# Mutating a nanobody against a Roseococcus protein

The target, a C-type lysozyme inhibitor domain-containing protein from unclassified Roseococcus (possibly one domain of it): MMKHVFAAMLVFGTASAAQAQQSCLGPDRLAVQYAQTRPGSGGTWNYVARIANSSMQPIRFDVRFQMVNAQPNRDIYSTQTLNSRTFREYILANGTAIVDGTRITGNTRLICR

The starting binder, a nanobody (VHH): QVQLQESGGGLVQAGGSLRLSCAASGSILSILFTTWYRQAPGKQREWVATMFSTGLTIYASSVEGRFTLSRDNAKNTVYLQMNSLKPEDTAVYYCNLDTMYAEYWGQGTQVTVSS

Here is the predicted structure of the unmutated complex.
């Protein structure tokens, strides 16, 4: 028998709950504040996220992004650091279509280091 | 529960080649990425290469053109072919598997490139 209670916890807590289980993630810690499509070079589109550390401690993390018809930005694959109460905008990928910020955020994975 | 077994490390002369393997076993569900990292003594762990579940691969600029990821889905194994090895490639190489639910690490395999 499938563990429906277990699957419901994990499924309902999909990427968000899984990310929230990591000690550095959360609205009072490391989180994506917003994301949006911006013009890129040559008629392409950059998928950009503002990632903020709202905590009192520096946070080390990796950021990963995957979306169909988008080339991830390898320049941000090294471990990142955000100091207490700071933010940074990241170009996550370059793609061929305008994509809304909710979709960009949903494909962004933050990994505590 | 997922276990990762890395293999293929060793001592090699500069210019040589090695192939690392990362074999996954256990309850493997919803793989998002398989990543190789490396860590040299006294340095921070650095990203080397990532394979997405779609098969798309990306590489750090320091290894692009020399290292190649591939996989055998029947064996749940990802390979890192390392060619034209340089002394600066000397490190412990770690396999990392990221799923929707959890992150898993291998134990590491030592690669030593002599000049």
């Amino acid at each position: 028998m499938m563990k429906h209670v277990f699957a419901a916890m994990l499924v309902f807590g999909t990427a968000s709950a899984a990310q929230a289980q990591q000690s550095c993630l959360g609205p009072d810690r490391l989180a994506v504040q917003y994301a949006q499509t911006r013009p890129g070079s040559g008629g392409t589109w950059n998928y950009v996220a503002r990632i903020a550390n709202s905590s009192m401690q520096p946070i080390r993390f990796d950021v990963r992004f995957q979306m169909v018809n988008a080339q991830p930005n390898r320049d941000i694959y090294s471990t990142q650091t955000l100091n207490s109460r700071t933010f940074r905008e990241y170009i996550l990928a370059n793609g061929t279509a305008i994509v809304d910020g909710t979709r960009i955020t949903g494909n962004t994975r933050l990994i505590c280091r | 529960q997922v276990q990762l077994q890395e293999s293929g490390g060793g001592l090699v002369q500069a210019g040589g080649s090695l192939r690392l393997s990362c074999a996954a076993s256990g309850s493997i569900l919803s793989i998002l990425f398989t990543t190789w990292y490396r860590q040299a003594p006294g340095k921070q762990r650095e990203w080397v290469a990532t394979m997405f579940s779609t098969g798309l691969t990306i590489y750090a600029s320091s290894v692009e053109g020399r290292f190649t990821l591939s996989r055998d889905n029947a064996k749940n194994t990802v390979y890192l072919q390392m060619n034209s090895l340089k002394p600066e490639d000397t490190a412990v190489y770690y396999c990392n598997l990221d799923t929707m639910y959890a992150e898993y690490w291998g134990q590491g395999t030592q690669v030593t490139v002599s000049s």

The target site comprises strand residues D62, R64, F65, Q71, P72, T108, R109 and I111, loop residues Q66, R74, Y77 and R113, and helical G106 and N107. Its arginines offer both positive charge and long stems to pack against.

Numbering is sequential along each chain, not by an antibody scheme. Nothing here was measured: all structures and effects on binding are a model's predictions. Each step mutates the reference, the best binder so far.

## F52->M

What does F52->M do in CDR2?

It is favored by the calculation and becomes the reference. Methionine packs against target Q66, P72 and Y77, as the ring did. Its flexibility may permit the accompanying shift in pose, in which binder L32 gains a backbone hydrogen bond to Q66 and binder F33 reaches target F65 and Q66.

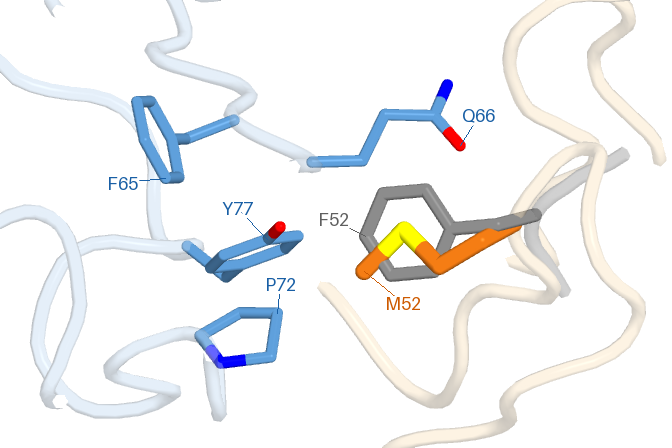
F52->M near target F65, Q66, P72 and Y77, with the old binder overlaid on the new pose (old side chain gray, new orange, target residues blue). Each close-up shows one of several predicted models, with close polar atoms joined by dashes; the description keeps to bonds found in a majority of the models.

## M100->F

How does M100->F fare in CDR3?

It comes out behind in the prediction, so M100 stays. Both side chains only graze target R109. The ring finds no new partner, but the contacts do not explain the loss.

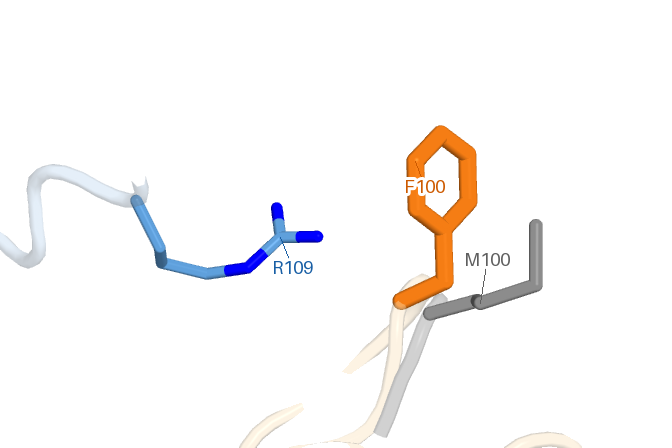
M100->F beside target R109.

## F33->K and I58->S

What follows from F33->K in CDR1 with I58->S in CDR2?

The pair is strongly disfavored by the calculation, which finds no reliable pose. F33 lay against target R64, F65, Q66 and R109, and I58 against R74 and Y77. Lysine may be repelled by the arginines, and serine offers little packing surface, but their effects cannot be separated.

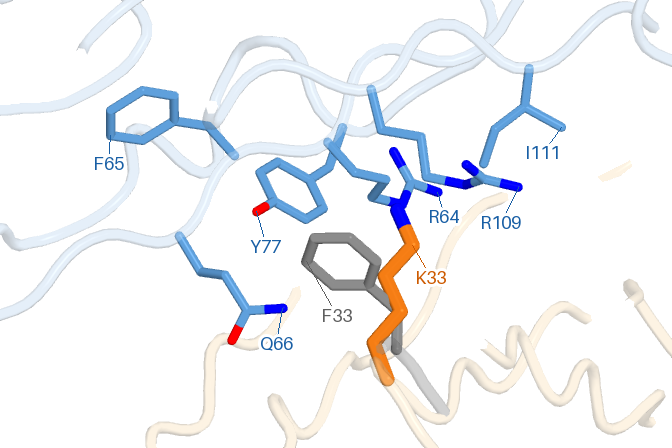
F33->K overlaid on the earlier pose, near target R64, F65, Q66 and R109.

## L32->I and Y59->L

How do L32->I in CDR1 and Y59->L in CDR2 perform?

Together they are predicted to destabilize the complex severely. L32 packed against target R109 and made a backbone hydrogen bond to Q66, whereas I32 merely brushes Q66. L59 keeps the backbone bond to target R74. As the pose moves, binder I58 reaches target P72 and binder F33 loses F65. Isoleucine's branching near the backbone may fit poorly, though neither mutation is tested alone.

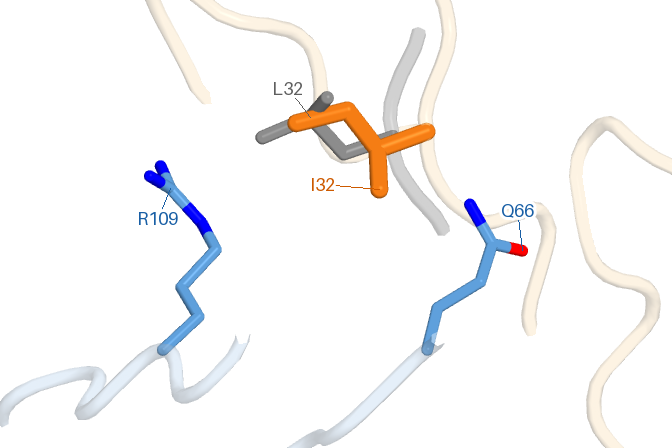
L32->I beside target Q66 and R109.

## S53->Y, L56->I and D98->T

What about S53->Y and L56->I in CDR2, with D98->T in CDR3?

This variant comes out far behind in the prediction, without a dependable pose. S53 hydrogen-bonded to target Q66, L56 rested on P72, and D98 formed a salt bridge with R109. Threonine cannot supply that charge and tyrosine may crowd Q66, so several causes are plausible.

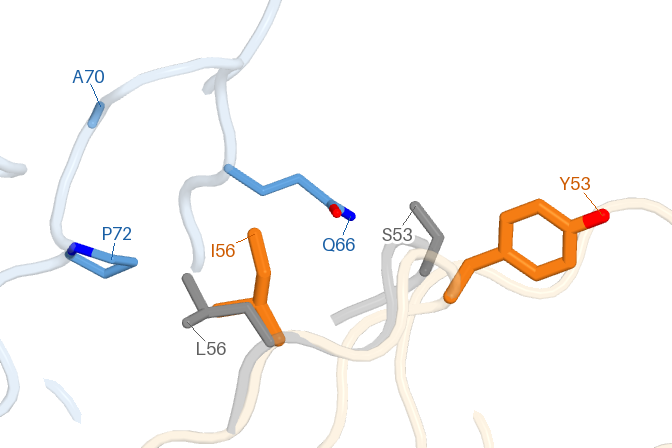
L56->I and S53->Y overlaid on the earlier pose, near target Q66, A70 and P72.

## Y59->E

What happens when Y59->E puts an acid in CDR2?

The prediction is about level, and the reference stands. The pose shifts, but the hydrogen bond to target R74 persists. It uses the binder's backbone, and the new acid gains no salt bridge.

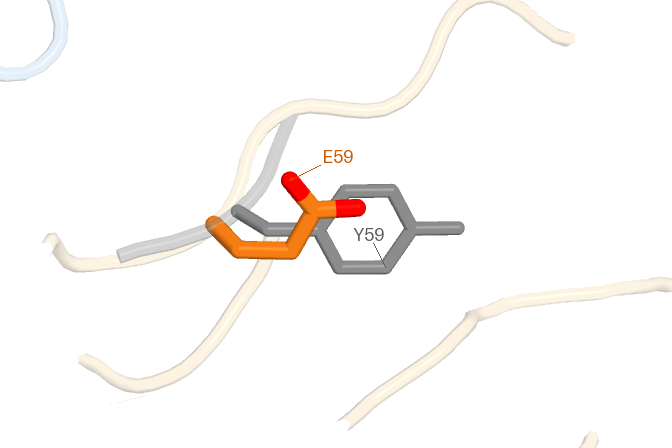
Y59->E, with no target residue close enough to be drawn.

## Y59->F

And Y59->F, which removes just a hydroxyl?

The calculation again shows no real preference, so Y59 remains. The same backbone bond to target R74 survives, suggesting that this side chain matters little.

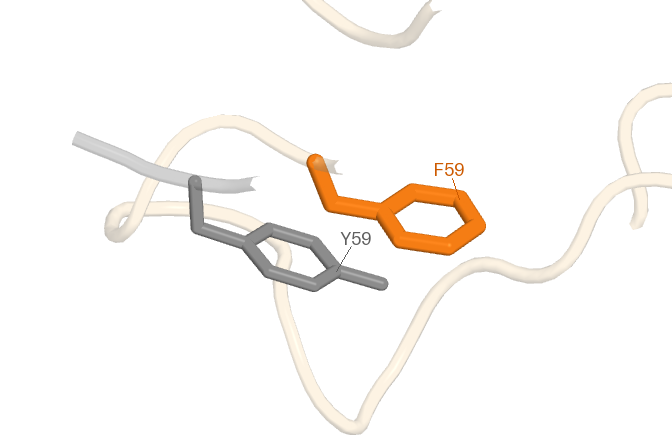
Y59->F, with no target residue near enough to be drawn.

## L32->W

What is the effect of L32->W in CDR1?

Predicted stability is essentially unchanged, and leucine stays. W32 retains the backbone bond to target Q66 but lacks leucine's packing against R109. In the shifted pose, binder I58 loses target R74 and binder T99 loses a backbone bond to R109. The contacts do not show what offsets these losses.

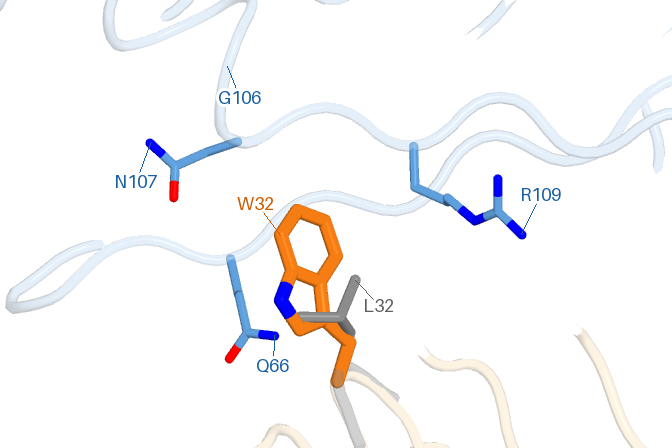
L32->W near target Q66, G106, N107 and R109.

## L32->I, F33->L and L56->Y

How does the binder respond to L32->I, F33->L and L56->Y?

The calculation heavily disfavors the trio and cannot place the binder with confidence. L32 and F33 together covered target R64, F65, Q66 and R109, while L56 met P72. Reshaping both patches may spoil their fit. I32 has now appeared in two poor variants, though never alone.

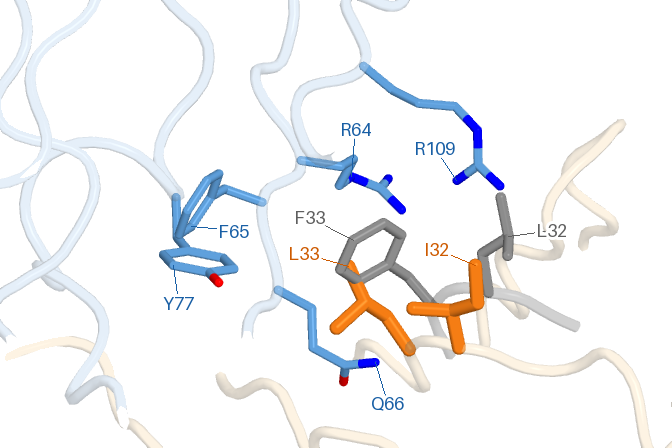
F33->L and L32->I near target R64, F65, Q66 and R109.

## L56->K and D98->L

What comes of pairing L56->K with D98->L?

A large destabilization of the complex is predicted, and no convincing pose emerges. Lysine puts a charge where leucine touched nonpolar target P72, while L98 cannot keep the salt bridge to R109. Both variants lacking D98 fare badly, but both also alter L56, so either position could be responsible.

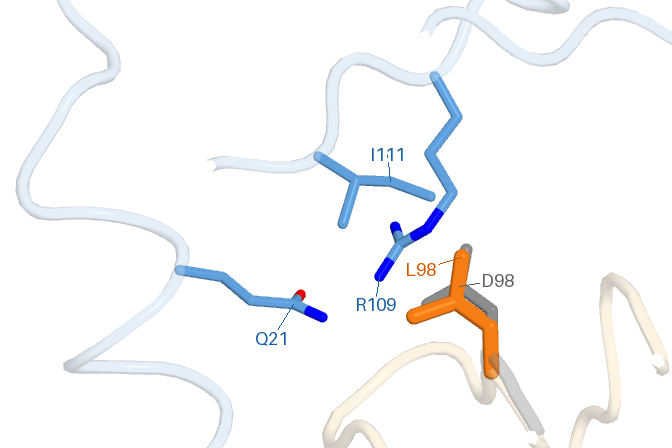
D98->L overlaid on the earlier pose, near target Q21, R109 and I111.

## M52->F and M100->F

What if M52->F, a reversion, accompanies M100->F?

The combination comes out ahead in the prediction and is the new reference. F52 keeps methionine's contacts with target Q66, P72 and Y77. The pose shifts, and where M100 only grazed R109, F100 packs against target N107, T108 and R109, with a backbone hydrogen bond to R109. Binder E103 also reaches target I111. In exchange, binder L32 loses its Q66 bond and R109 packing, and F33 loses F65.

F100 was disfavored alongside M52, so the positions appear coupled: F52 may support a pose in which the CDR3 ring can settle.

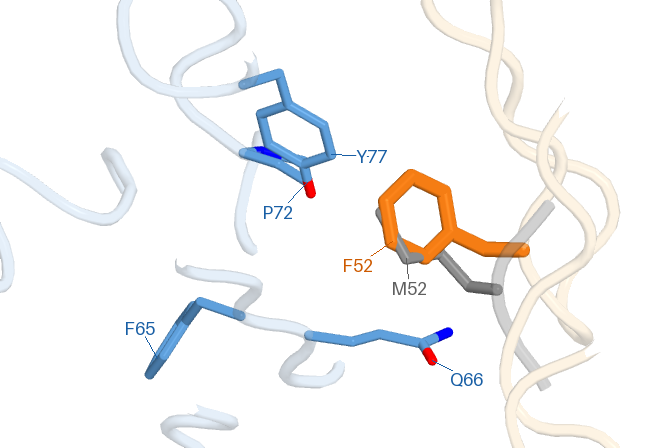
M52->F near target F65, Q66, P72 and Y77.

## F52->T, F100->Y and Y104->Q

Where do F52->T, F100->Y and Y104->Q leave the design?

They leave it far behind in the prediction, with its pose uncertain. Threonine is probably too small to span target Q66, P72 and Y77 as F52 did, and tyrosine adds a hydroxyl to the ring lying on N107, T108 and R109. Binder Y104, in CDR3, had no lasting target contact. No single cause is isolated.

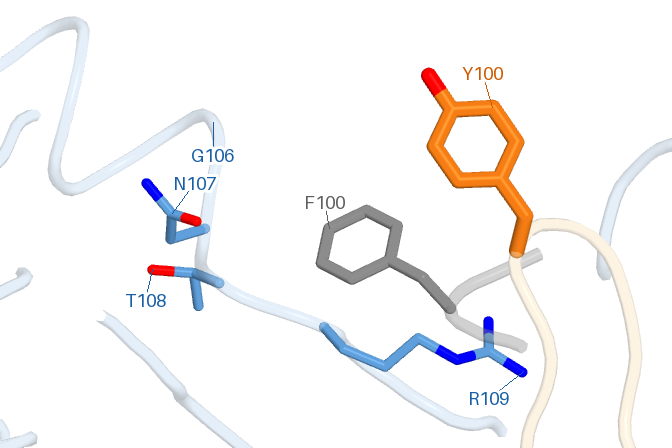
F100->Y overlaid on the earlier pose, near target G106, N107, T108 and R109.

## L29->F, I58->F and F100->M

How are L29->F, I58->F and F100->M judged?

They are sharply disfavored by the calculation, which yields no trustworthy pose. Returning to M100 gives up the ring against target N107, T108 and R109, and F58 may be too bulky where isoleucine met R74 and Y77. Binder L29, in CDR1, had no consistent target contact, so any effect there may be indirect.

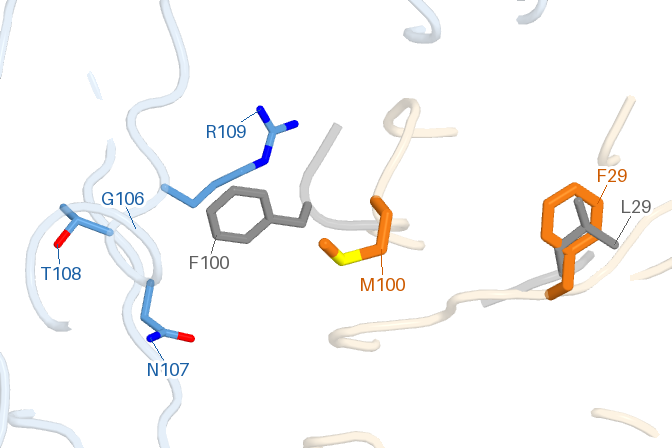
F100->M and L29->F overlaid on the earlier pose, with target G106, N107, T108 and R109.

## F33->R, F52->A and S53->A

What results from F33->R, F52->A and S53->A?

These mutations are predicted to destabilize the complex greatly, leaving the pose unresolved. Arginine brings like charge to where F33 packed on target R64, and A52 removes the ring against Q66, P72 and Y77. S53 was only just touching Q66. Repulsion and lost packing could both contribute.

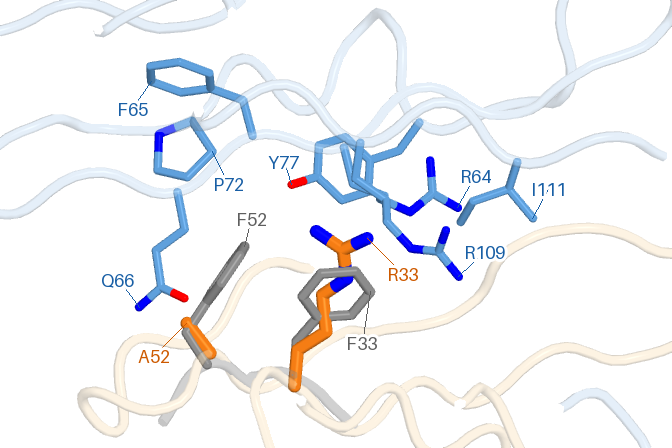
F33->R and F52->A overlaid on the earlier pose, near target R64, Q66, P72 and Y77.

## F33->Q

What does F33->Q do by itself?

It comes out well behind in the prediction, by a wide margin and with no credible pose, so F33 stays. In this reference the ring's packing against target R64 appears important, and a polar amide alone does not replace it.

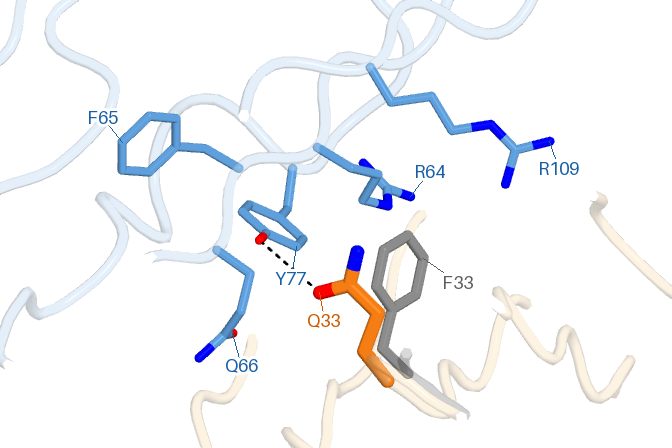
F33->Q near target R64, F65, Q66 and R109.

## L32->W, F33->Q and Y104->D

How does F33->Q fare when joined by L32->W and Y104->D?

The set is predicted to stabilize the complex and becomes the reference. Where L32 packed only against target Q66, W32 covers R64, F65, Q66 and R109 and makes a backbone hydrogen bond to Q66. Q33 trades packing on R64 for a hydrogen bond to the F65 backbone. Binder T50 gains target Y77, S53 a backbone bond to Q66, and I58 contact with P72.

Tryptophan may take over the aromatic role, freeing position 33 for polar bonding. D104, like Y104, has no steady target contact, but its charge could still matter, so the credit belongs to the set.

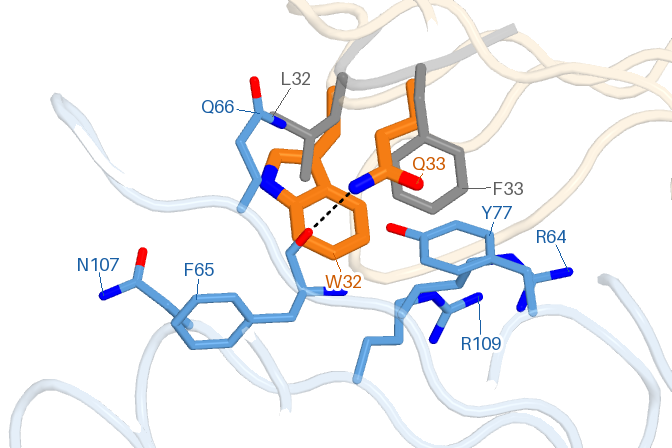
L32->W and F33->Q near target R64, F65, Q66 and R109.

## What this target wants

The best design carries L32->W, F33->Q, M100->F and Y104->D, and comes out far ahead of the start in the prediction, with a confidently modelled interface: QVQLQESGGGLVQAGGSLRLSCAASGSILSIWQTTWYRQAPGKQREWVATMFSTGLTIYASSVEGRFTLSRDNAKNTVYLQMNSLKPEDTAVYYCNLDTFYAEDWGQGTQVTVSS

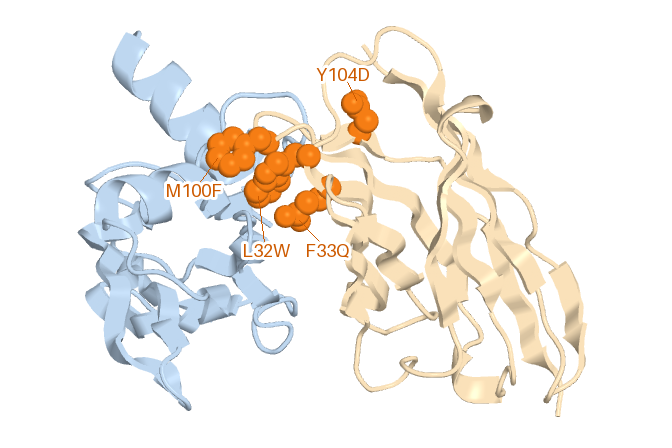
The final complex, with the target pale blue, the binder pale orange and side chains that differ from the start as orange spheres.

The predictions favor an aromatic CDR1 residue against target R64, either F33 or W32 accompanied by Q33 and D104. They also favor F52 against target Q66, P72 and Y77, paired with F100 against N107, T108 and R109. Binder W47, L56 and I58 extend the hydrophobic packing across target P72, R74 and Y77, while small, polar S53 bonds to Q66.

Acids meet the target's arginines: binder E64 pairs with R74, D98 with R109 and E103 with R113. Binder Y37 hydrogen-bonds to R64 and R113. Of these four, only D98 was mutated, so their value is largely inferred from the structure. Position 59 bonds through its backbone and accepts Y, F or E.

The calculations argue against removing the ring at 33 without a replacement nearby. On the weaker evidence of combined mutations, they also discourage positive charge at 33, isoleucine at 32, small residues at 52, and replacing L56, I58 or D98. Above all, they favor judging positions together, since F100 and Q33 each lose in one setting and belong to a gain in another.